Reshaping a minibinder for type III pantothenate kinase

A glutamate sits on a loop of type III pantothenate kinase from Anaplasma phagocytophilum, offering its negative charge to anything that docks there. Beside it runs a helix with a greasy patch bordered by polar side chains. Together they form the site for a helical minibinder of 79 residues. Every structure and outcome here is computed, and none should be taken as a measurement.

The target: MLAIVDVGNTNIKFTLYVDGEFSESWYISTYHERTASELYAILRVLASQANINIHHLVGAAVSSVFPAVNGSITEMFKSFFNIVPVFITSAHASLLGINICLAQNTIGSDRLADIVAARTLYPDRDLLVIDMGTITVFNLVNKNGDLYGQVLSPGLACLVKSVRLCTAALPQVCVNKPTTKVISDATASSLESGLYWGYLSMVEGVIQRILKEESGKSLQTVATGGASNFFRDTTHVLSIDKLLTTKGILQIYRKLIENEEGR

The starting binder: GRRLRERLRRLMSELIEIGPEALEEGSVEDLEIAISVYEAVLQHLRNNPNPAYQDVIDYIEIMLKVLRERRERRRRRRR

Predicted structure:
Amino acid sequence: MLAIVDVGNTNIKFTLYVDGEFSESWYISTYHERTASELYAILRVLASQANINIHHLVGAAVSSVFPAVNGSITEMFKSFFNIVPVFITSAHASLLGINICLAQNTIGSDRLADIVAARTLYPDRDLLVIDMGTITVFNLVNKNGDLYGQVLSPGLACLVKSVRLCTAALPQVCVNKPTTKVISDATASSLESGLYWGYLSMVEGVIQRILKEESGKSLQTVATGGASNFFRDTTHVLSIDKLLTTKGILQIYRKLIENEEGR
Amino acid sequence: GRRLRERLRRLMSELIEIGPEALEEGSVEDLEIAISVYEAVLQHLRNNPNPAYQDVIDYIEIMLKVLRERRERRRRRRR
Repeated sequence: MLAIVDVGNTNIKFTLYVDGEFSESWYISTYHERTASELYAILRVLASQANINIHHLVGAAVSSVFPAVNGSITEMFKSFFNIVPVFITSAHASLLGINICLAQNTIGSDRLADIVAARTLYPDRDLLVIDMGTITVFNLVNKNGDLYGQVLSPGLACLVKSVRLCTAALPQVCVNKPTTKVISDATASSLESGLYWGYLSMVEGVIQRILKEESGKSLQTVATGGASNFFRDTTHVLSIDKLLTTKGILQIYRKLIENEEGR
Repeated sequence: GRRLRERLRRLMSELIEIGPEALEEGSVEDLEIAISVYEAVLQHLRNNPNPAYQDVIDYIEIMLKVLRERRERRRRRRR
């Protein structure tokens, strides 16, 4: 059994890999003073409620873009499980056949994980990999493993928060379910509709512009991230894989362990 | 039974939100409230023993230690 940990700027996501299958994922908000004991208590009780014996853990893989909690995560695995967790970094890109061809020569380990998983799902393909998280990321990866371009846009949660930052006159809203109508006559539902349909339209519009610019390629699209749920009932995205990042972290972990043992 | 397990799941969903939220955003007063809620639940579970409660009890005991340590640290910062 393996633990897979994805530390983002907003949430820490825990998933267990048990007998070839992923558990449900559990989320804790990212906060610099999270302690090993708190993380252990939450993980232990959630796994128990899912009928998983967490003491069968033999390894842990971590992707983190928020270094302040890395010590607590490491201490949790060492102290409660006698495991040294393996941290994924962009330095592992070349081992996995990924060449970073952006002006900045690094990416987040979560983006590397997305790309690695997408290349496994669609081998020998030019790819458009979309992560609808805190930032909506569009990554262009050719069949040779070159990450040669990207588009960065706000995530849905960032758009929701931006309304609060820009005006006090509008209510707080949550955009957690699809609406059936665009036009509304009430302030809260008008705002929810605009955020929901505006975000969907932004993602769809960016995809169409990318496909037009890359018309000489047969791009395979794959999407992940929390907001990808809103696209399940549409046909303009060819593939949605909510476990893409998690699968990528596991694949990188296995490659690192295999490479270490081969030495 | 099944009815008890469902009630425990609902209880745990509340506790898993209350403790971590107080640790992140809570004042000393918010931490005191979270501690009082956890203490009351723990007292109730201990007064009505059932093996099905053990995971909930273990969670509460660990989290009470964490909450109390954070309350003391925030009390010192206010001085």

The binder's first and third helices meet the target. Its Met12, Ile16, Tyr59, Ile62 and Met63 cover the patch around the target's Ala41 and Val45, while its Arg70, Arg73 and Arg77 reach for that glutamate, Glu33. Each candidate makes swaps in the binder and is compared with the baseline, the best design so far.

With leucine in place of Arg9 and glutamine in place of Glu24, the predicted result is a large setback. In the baseline, Arg9 hydrogen-bonds to the backbone of the target's Gln49, while Glu24 hydrogen-bonds to the target's Ser29 and Tyr31 and forms a salt bridge with its Arg34. The candidate has no reliable docked position, so neither swap can be singled out.

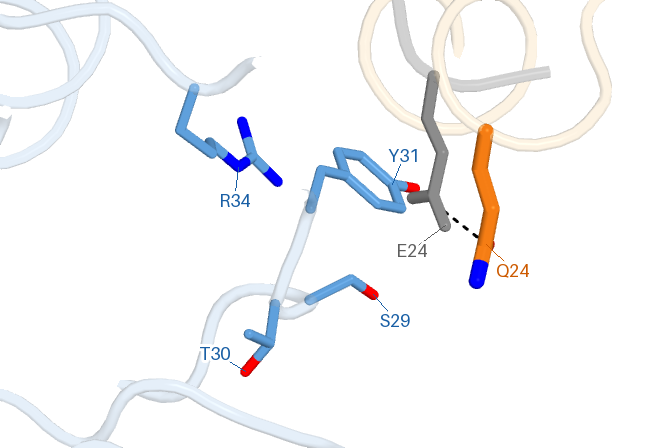
Glutamine in place of Glu24, with the old side chain gray, the new one orange and the target's Ser29, Tyr31 and Arg34 blue. Only one of the repeated predictions is pictured each time, with dashes for its possible hydrogen bonds; the text counts only contacts that most of the models share.

Methionine in place of Arg9 and phenylalanine in place of Tyr59 bring a probable steep impairment. Methionine only grazes the target's Gln49, and the hydrogen bond is gone. Phenylalanine lacks tyrosine's hydroxyl but rests on the same target residues, Ala41, Ile42 and Val45. These modest changes do not explain so large a drop.

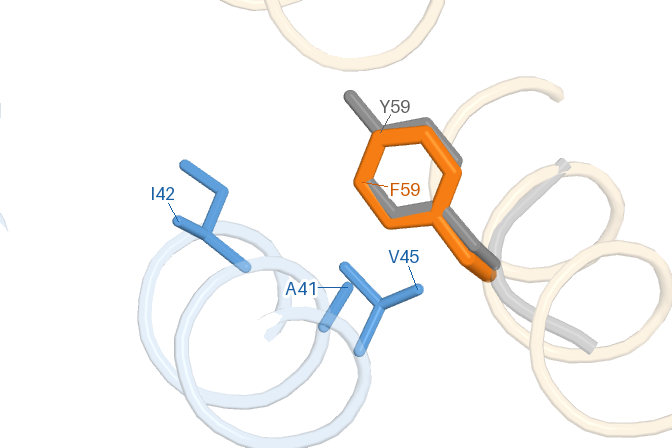
Phenylalanine in place of Tyr59, by the target's Ala41, Ile42 and Val45.

The thing to know about lysine in place of Leu8, aspartate in place of Glu24, threonine in place of Val66 and lysine in place of Arg77 is that together they greatly weaken predicted binding. No convincing complex emerges. Leu8 and Val66 make only glancing contact in the baseline. The other swaps keep their charges but shorten the side chains, which may matter for reaching the target's loop.

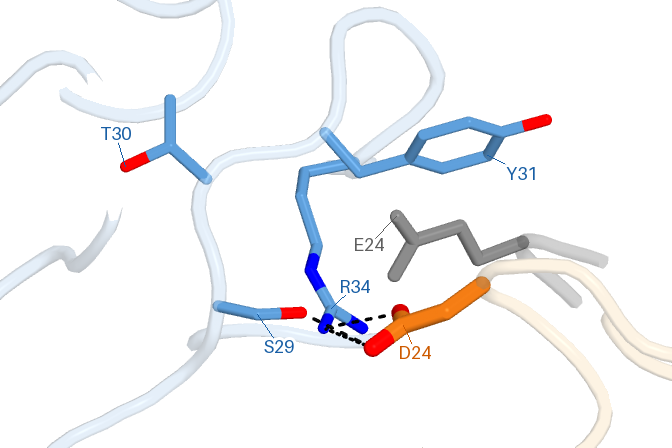
Aspartate in place of Glu24, by the target's Ser29, Tyr31 and Arg34.

Next come tryptophan in place of Asp55 and lysine in place of Arg74, a major predicted regression from the baseline. Asp55 hydrogen-bonds to the target's Ser48, whereas Arg74 just brushes its Tyr31. A bulky ring may be a poor substitute at that polar spot, though the docking is too uncertain to tell.

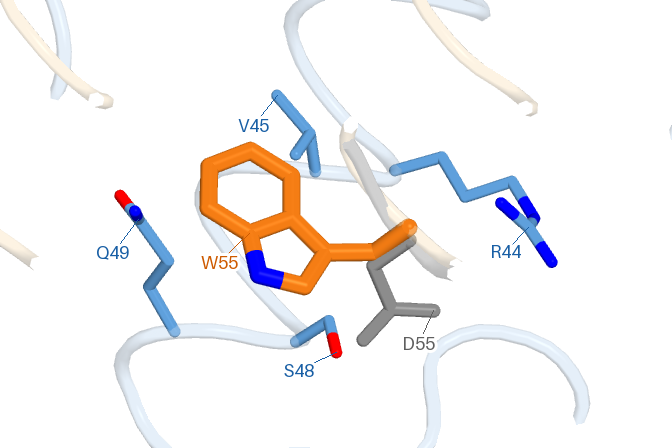
Tryptophan in place of Asp55, laid onto the baseline's pose near the target's Arg44 and Ser48.

For leucine in place of Ile62 and isoleucine in place of Arg77, the prediction is a setback. Leucine keeps the target's Tyr40 and Ala41 but lets go of Ser37, and isoleucine cannot make Arg77's salt bridge to the target's Glu33. Farther off, the binder's Arg9 loses its hydrogen bond and Ile16 leaves the target's Leu46, suggesting a looser fit overall.

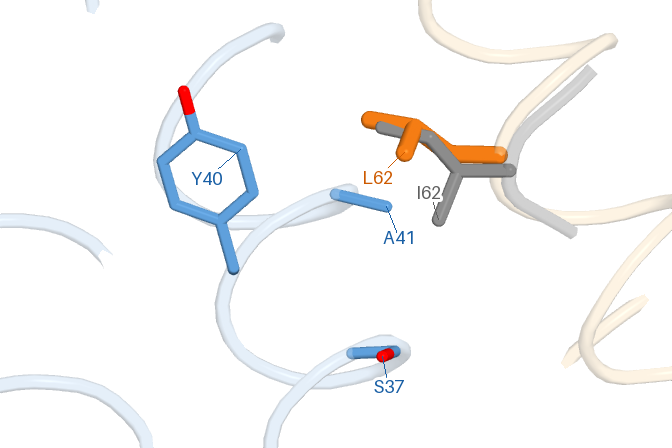
Leucine in place of Ile62, by the target's Ser37, Tyr40 and Ala41.

Tryptophan in place of both Asp55 and Asp58, threonine in place of Met63 and aspartate in place of Arg70 probably impair binding severely. The binder finds no dependable placement. In the baseline, Asp58 pairs with the target's Arg44, Met63 lies against its Glu38 and Ala41, and Arg70 holds both the side chain and backbone of its Glu33. An aspartate at 70 could repel that glutamate.

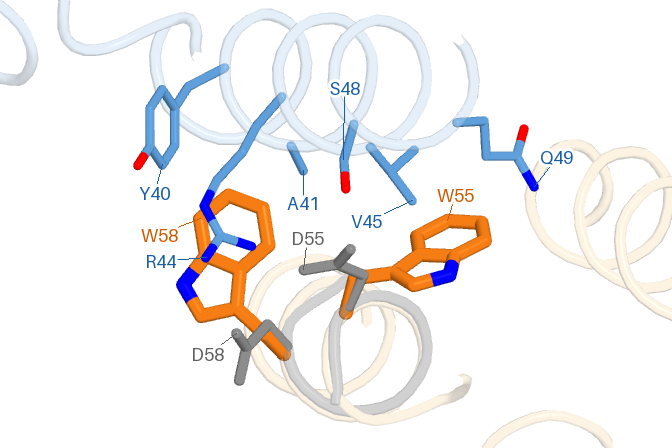
Tryptophans in place of Asp55 and Asp58, laid onto the baseline's pose near the target's Tyr40, Arg44 and Ser48.

Taken together, methionine in place of Arg9, leucine in place of Met12, tyrosine in place of Ile62 and glutamate in place of Arg70 sharply weaken the modelled interaction. Docking is again unresolved. Met12 normally leans on the target's Val45 and Gln49, and leucine has less reach. Tyrosine may crowd the target's helix, and position 70 again turns acidic opposite the target's Glu33.

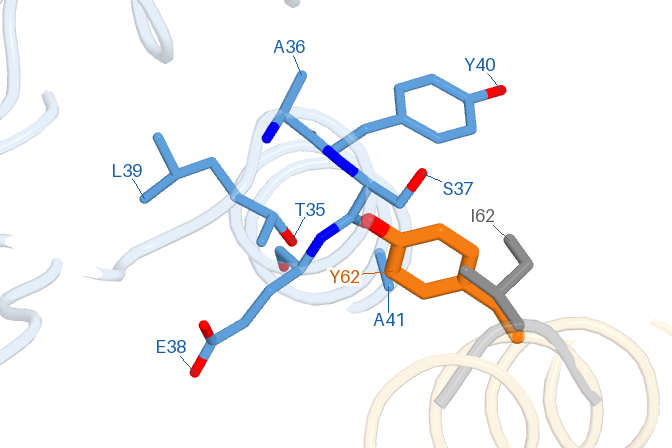
Tyrosine in place of Ile62, laid onto the baseline's pose near the target's Ser37, Tyr40 and Ala41.

Phenylalanine in place of Asp55 and tyrosine in place of Val66 are predicted to fall far behind the baseline. Phenylalanine cannot hydrogen-bond to the target's Ser48, and tyrosine adds bulk where valine skims its Thr35, Ser37 and Glu38. Either could be why no clear binding position appears.

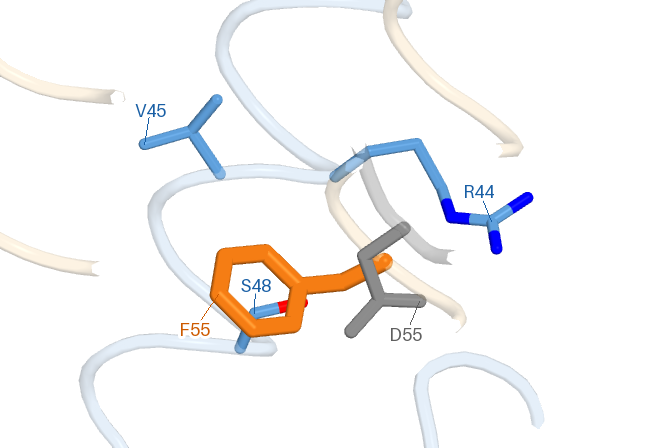
Phenylalanine in place of Asp55, by the target's Arg44, Val45 and Ser48.

The summary for isoleucine in place of Arg70 and histidine in place of Arg77 is a large predicted setback. Both arginines form salt bridges to the target's Glu33. Isoleucine is nonpolar and histidine is short and mostly neutral, so a lost grip on the loop plausibly explains why the binder fails to settle.

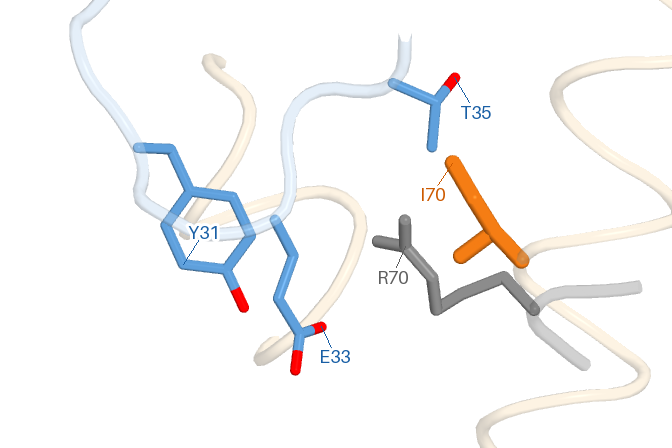
Isoleucine in place of Arg70, laid onto the baseline's pose near the target's Tyr31, Glu33 and Thr35.

Alanine in place of Leu23 and isoleucine in place of Tyr59 make for a probable heavy impairment. Leu23 sits against the target's Glu38, and Tyr59 spreads over the greasy patch. Both replacements are smaller and may leave gaps, but there is no trustworthy complex in which to check.

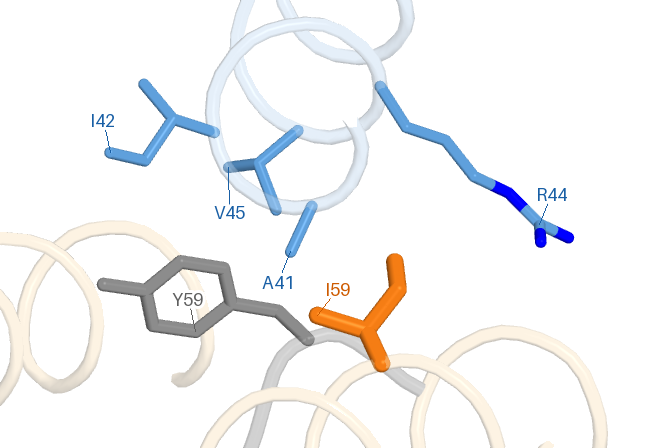
Isoleucine in place of Tyr59, by the target's Ala41, Ile42 and Val45.

The combination of methionine in place of Arg9, alanine in place of Met12, tyrosine in place of Pro20 and isoleucine in place of Leu23 greatly weakens the computed interaction. The first helix loses bulk over the target's Val45 and gains it at Pro20, whose backbone hydrogen-bonds to the target's Arg34. With the docking uncertain, the cause stays open.

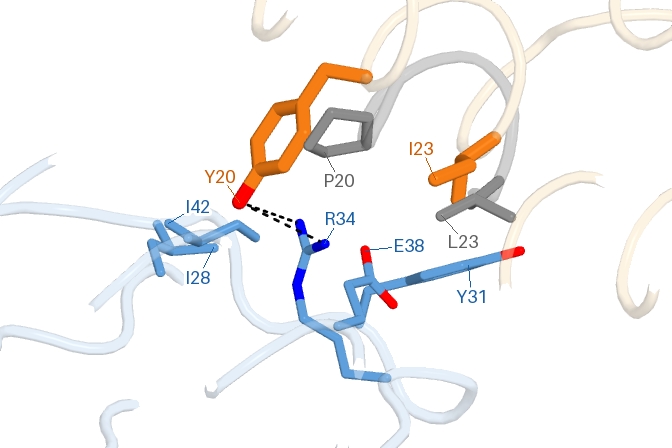
Tyrosine in place of Pro20 and isoleucine in place of Leu23, by the target's Arg34, Glu38 and Ile42.

Arginine in place of Leu23 and asparagine in place of Ile62 amount to a steep predicted regression. Arginine might seem a natural partner for the target's Glu38, yet no credible complex forms. Both swaps put polar groups where hydrocarbon meets the target, and burying such groups can be costly.

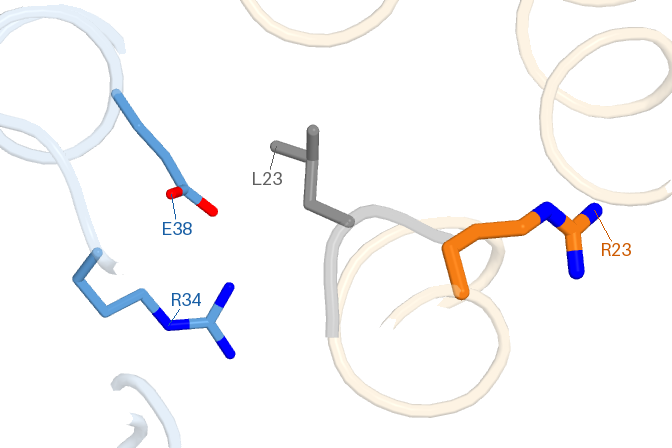
Arginine in place of Leu23, laid onto the baseline's pose near the target's Arg34 and Glu38.

For lysine in place of Arg9 and arginine in place of Glu24, the prediction is an improvement. Lysine gives up the hydrogen bond to the target's Gln49 and only brushes it. Arg24 keeps the hydrogen bonds to the target's Ser29 and Tyr31 and still lies against Tyr31, but trades the salt bridge with Arg34 for a nearby like charge.

Those contacts do not explain the gain, though they suggest that neither lost bond is essential. Elsewhere, the binder's Asp55 now also pairs with the target's Arg44, and Val66 settles against its Ser37. Both swaps carry forward into the new baseline.

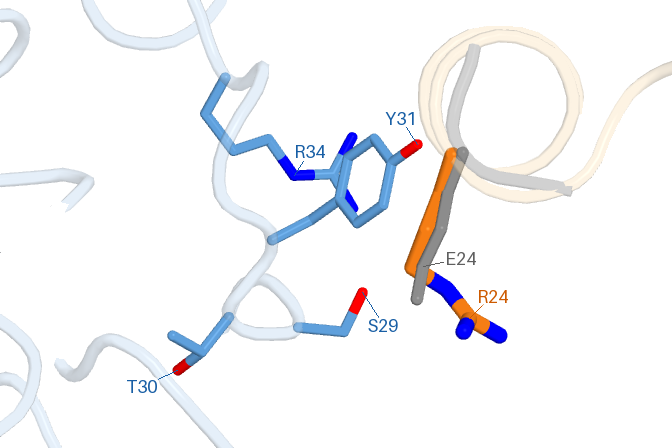
Arginine in place of Glu24, by the target's Ser29, Tyr31 and Arg34.

Glutamine in place of Lys9 and histidine in place of Arg70 bring a probable severe impairment. The binder has no well-defined place on the target. Lys9 makes little contact, so the likelier cause is the loss of Arg70's salt bridge and hydrogen bond to the target's Glu33.

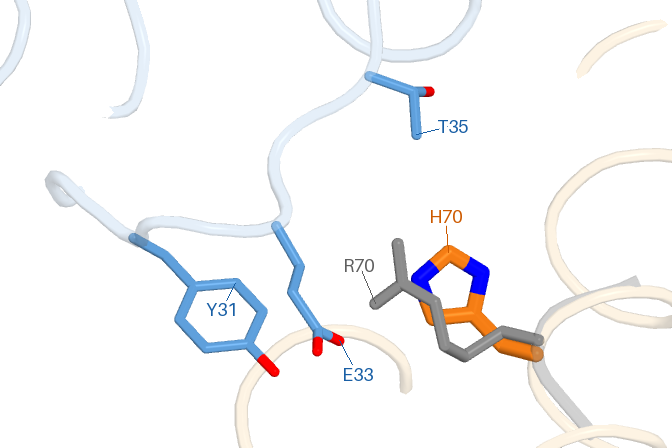
Histidine in place of Arg70, by the target's Tyr31, Glu33 and Thr35.

What stands out about asparagine in place of Asp58 and alanine in place of Val66 is that they greatly weaken predicted binding. Neutral asparagine loses the salt bridge to the target's Arg44, and little alanine no longer reaches its Ser37. The binder shifts, taking Met12, Ile16 and Pro20 away from the target's Gln49, Leu46 and Arg34, respectively. Contacts on the third helix apparently help position the first.

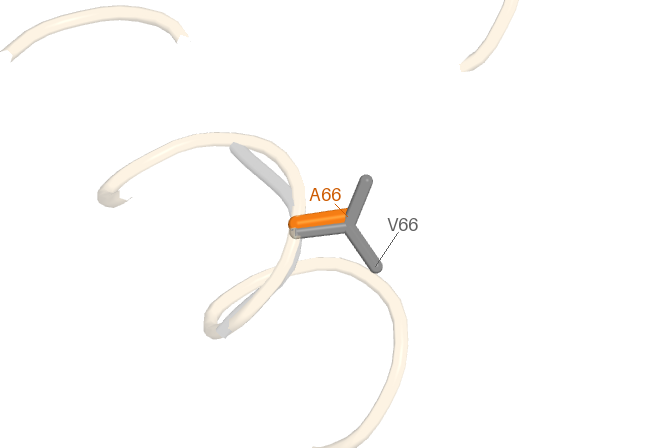
Alanine in place of Val66, with the old binder laid onto the new pose and no target residue close enough to draw.

Tyrosine in place of Lys9, leucine in place of Asp55, arginine in place of Met63 and asparagine in place of Arg70 are a large predicted step back from the baseline. No firm docking results. Charged partners for the target's Arg44 and Glu33 disappear while a new charge arrives by its Ala41, and any of these could contribute.

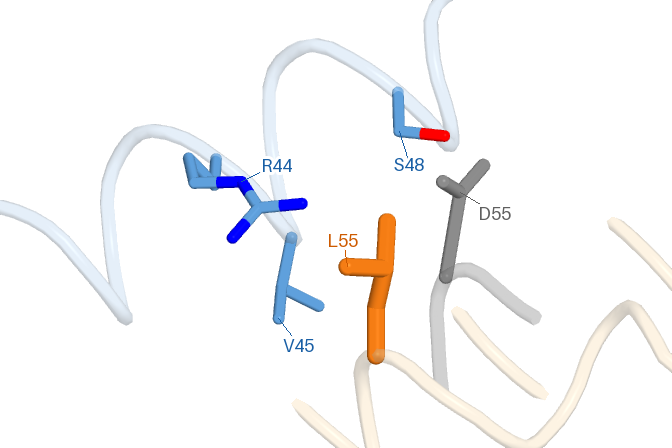
Leucine in place of Asp55, by the target's Arg44, Val45 and Ser48.

With glutamate in place of Arg3, alanine in place of Ser13, leucine in place of Ile60 and methionine in place of Leu67, the predicted result is an improvement. None of these positions touches the target consistently, before or after, and the binder's Arg74 even loses a salt bridge to the target's Glu33. The contacts therefore offer no explanation. Alanine and leucine favor helices more than serine and isoleucine do, so a steadier fold is one possibility. All four swaps are kept.

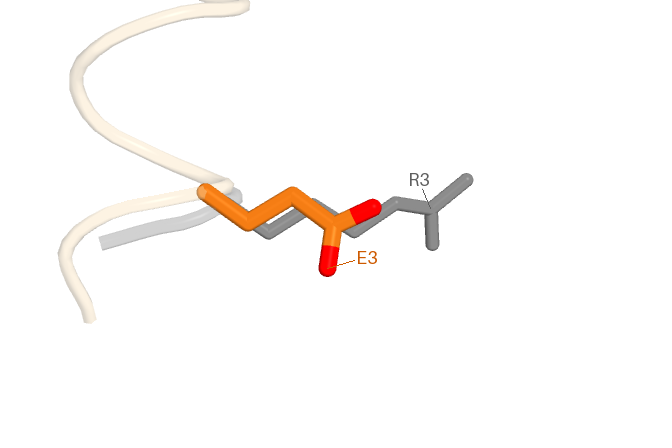
Glutamate in place of Arg3, with no target residue close enough to draw.

That candidate is the best overall, carrying Glu3, Lys9, Ala13, Arg24, Leu60 and Met67. It is predicted to bind far better than the starting design, with a confidently modelled interface.

Its sequence: GRELRERLKRLMAELIEIGPEALREGSVEDLEIAISVYEAVLQHLRNNPNPAYQDVIDYLEIMLKVMRERRERRRRRRR

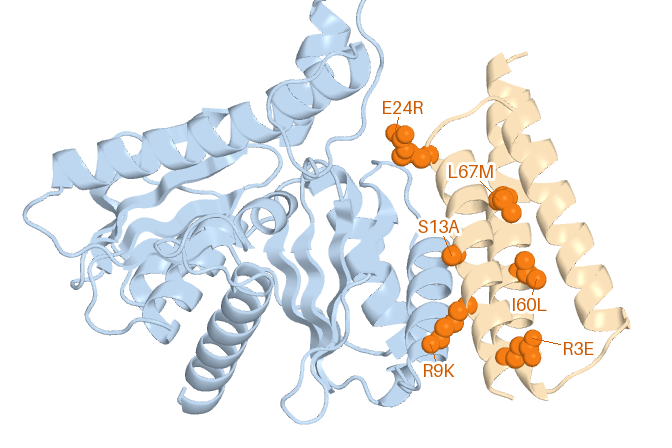
The whole final complex, with the target pale blue, the binder pale orange and side chains that differ from the start as orange spheres.

For this target, the predictions favor a hydrophobic center with charged anchors around it. The binder's Met12, Ile16, Tyr59, Ile62 and Met63 cover the target's helix from Ser37 to Gln49, flanked by Pro20, Leu23 and Val66. Aspartates at binder positions 55 and 58 meet the target's Arg44, and Arg70 holds its Glu33, while Arg73 and Arg77 are not among the final contacts. A long hydrogen-bonding side chain at 24 serves the target's Ser29 and Tyr31, with arginine there and lysine at 9 the best pairing tried.

The predictions disfavor greasy or aromatic replacements for the aspartates, removing the positive charge at 70, and shrinking the central residues or making them polar. Because the swaps always come in groups, these preferences are inferences about each position.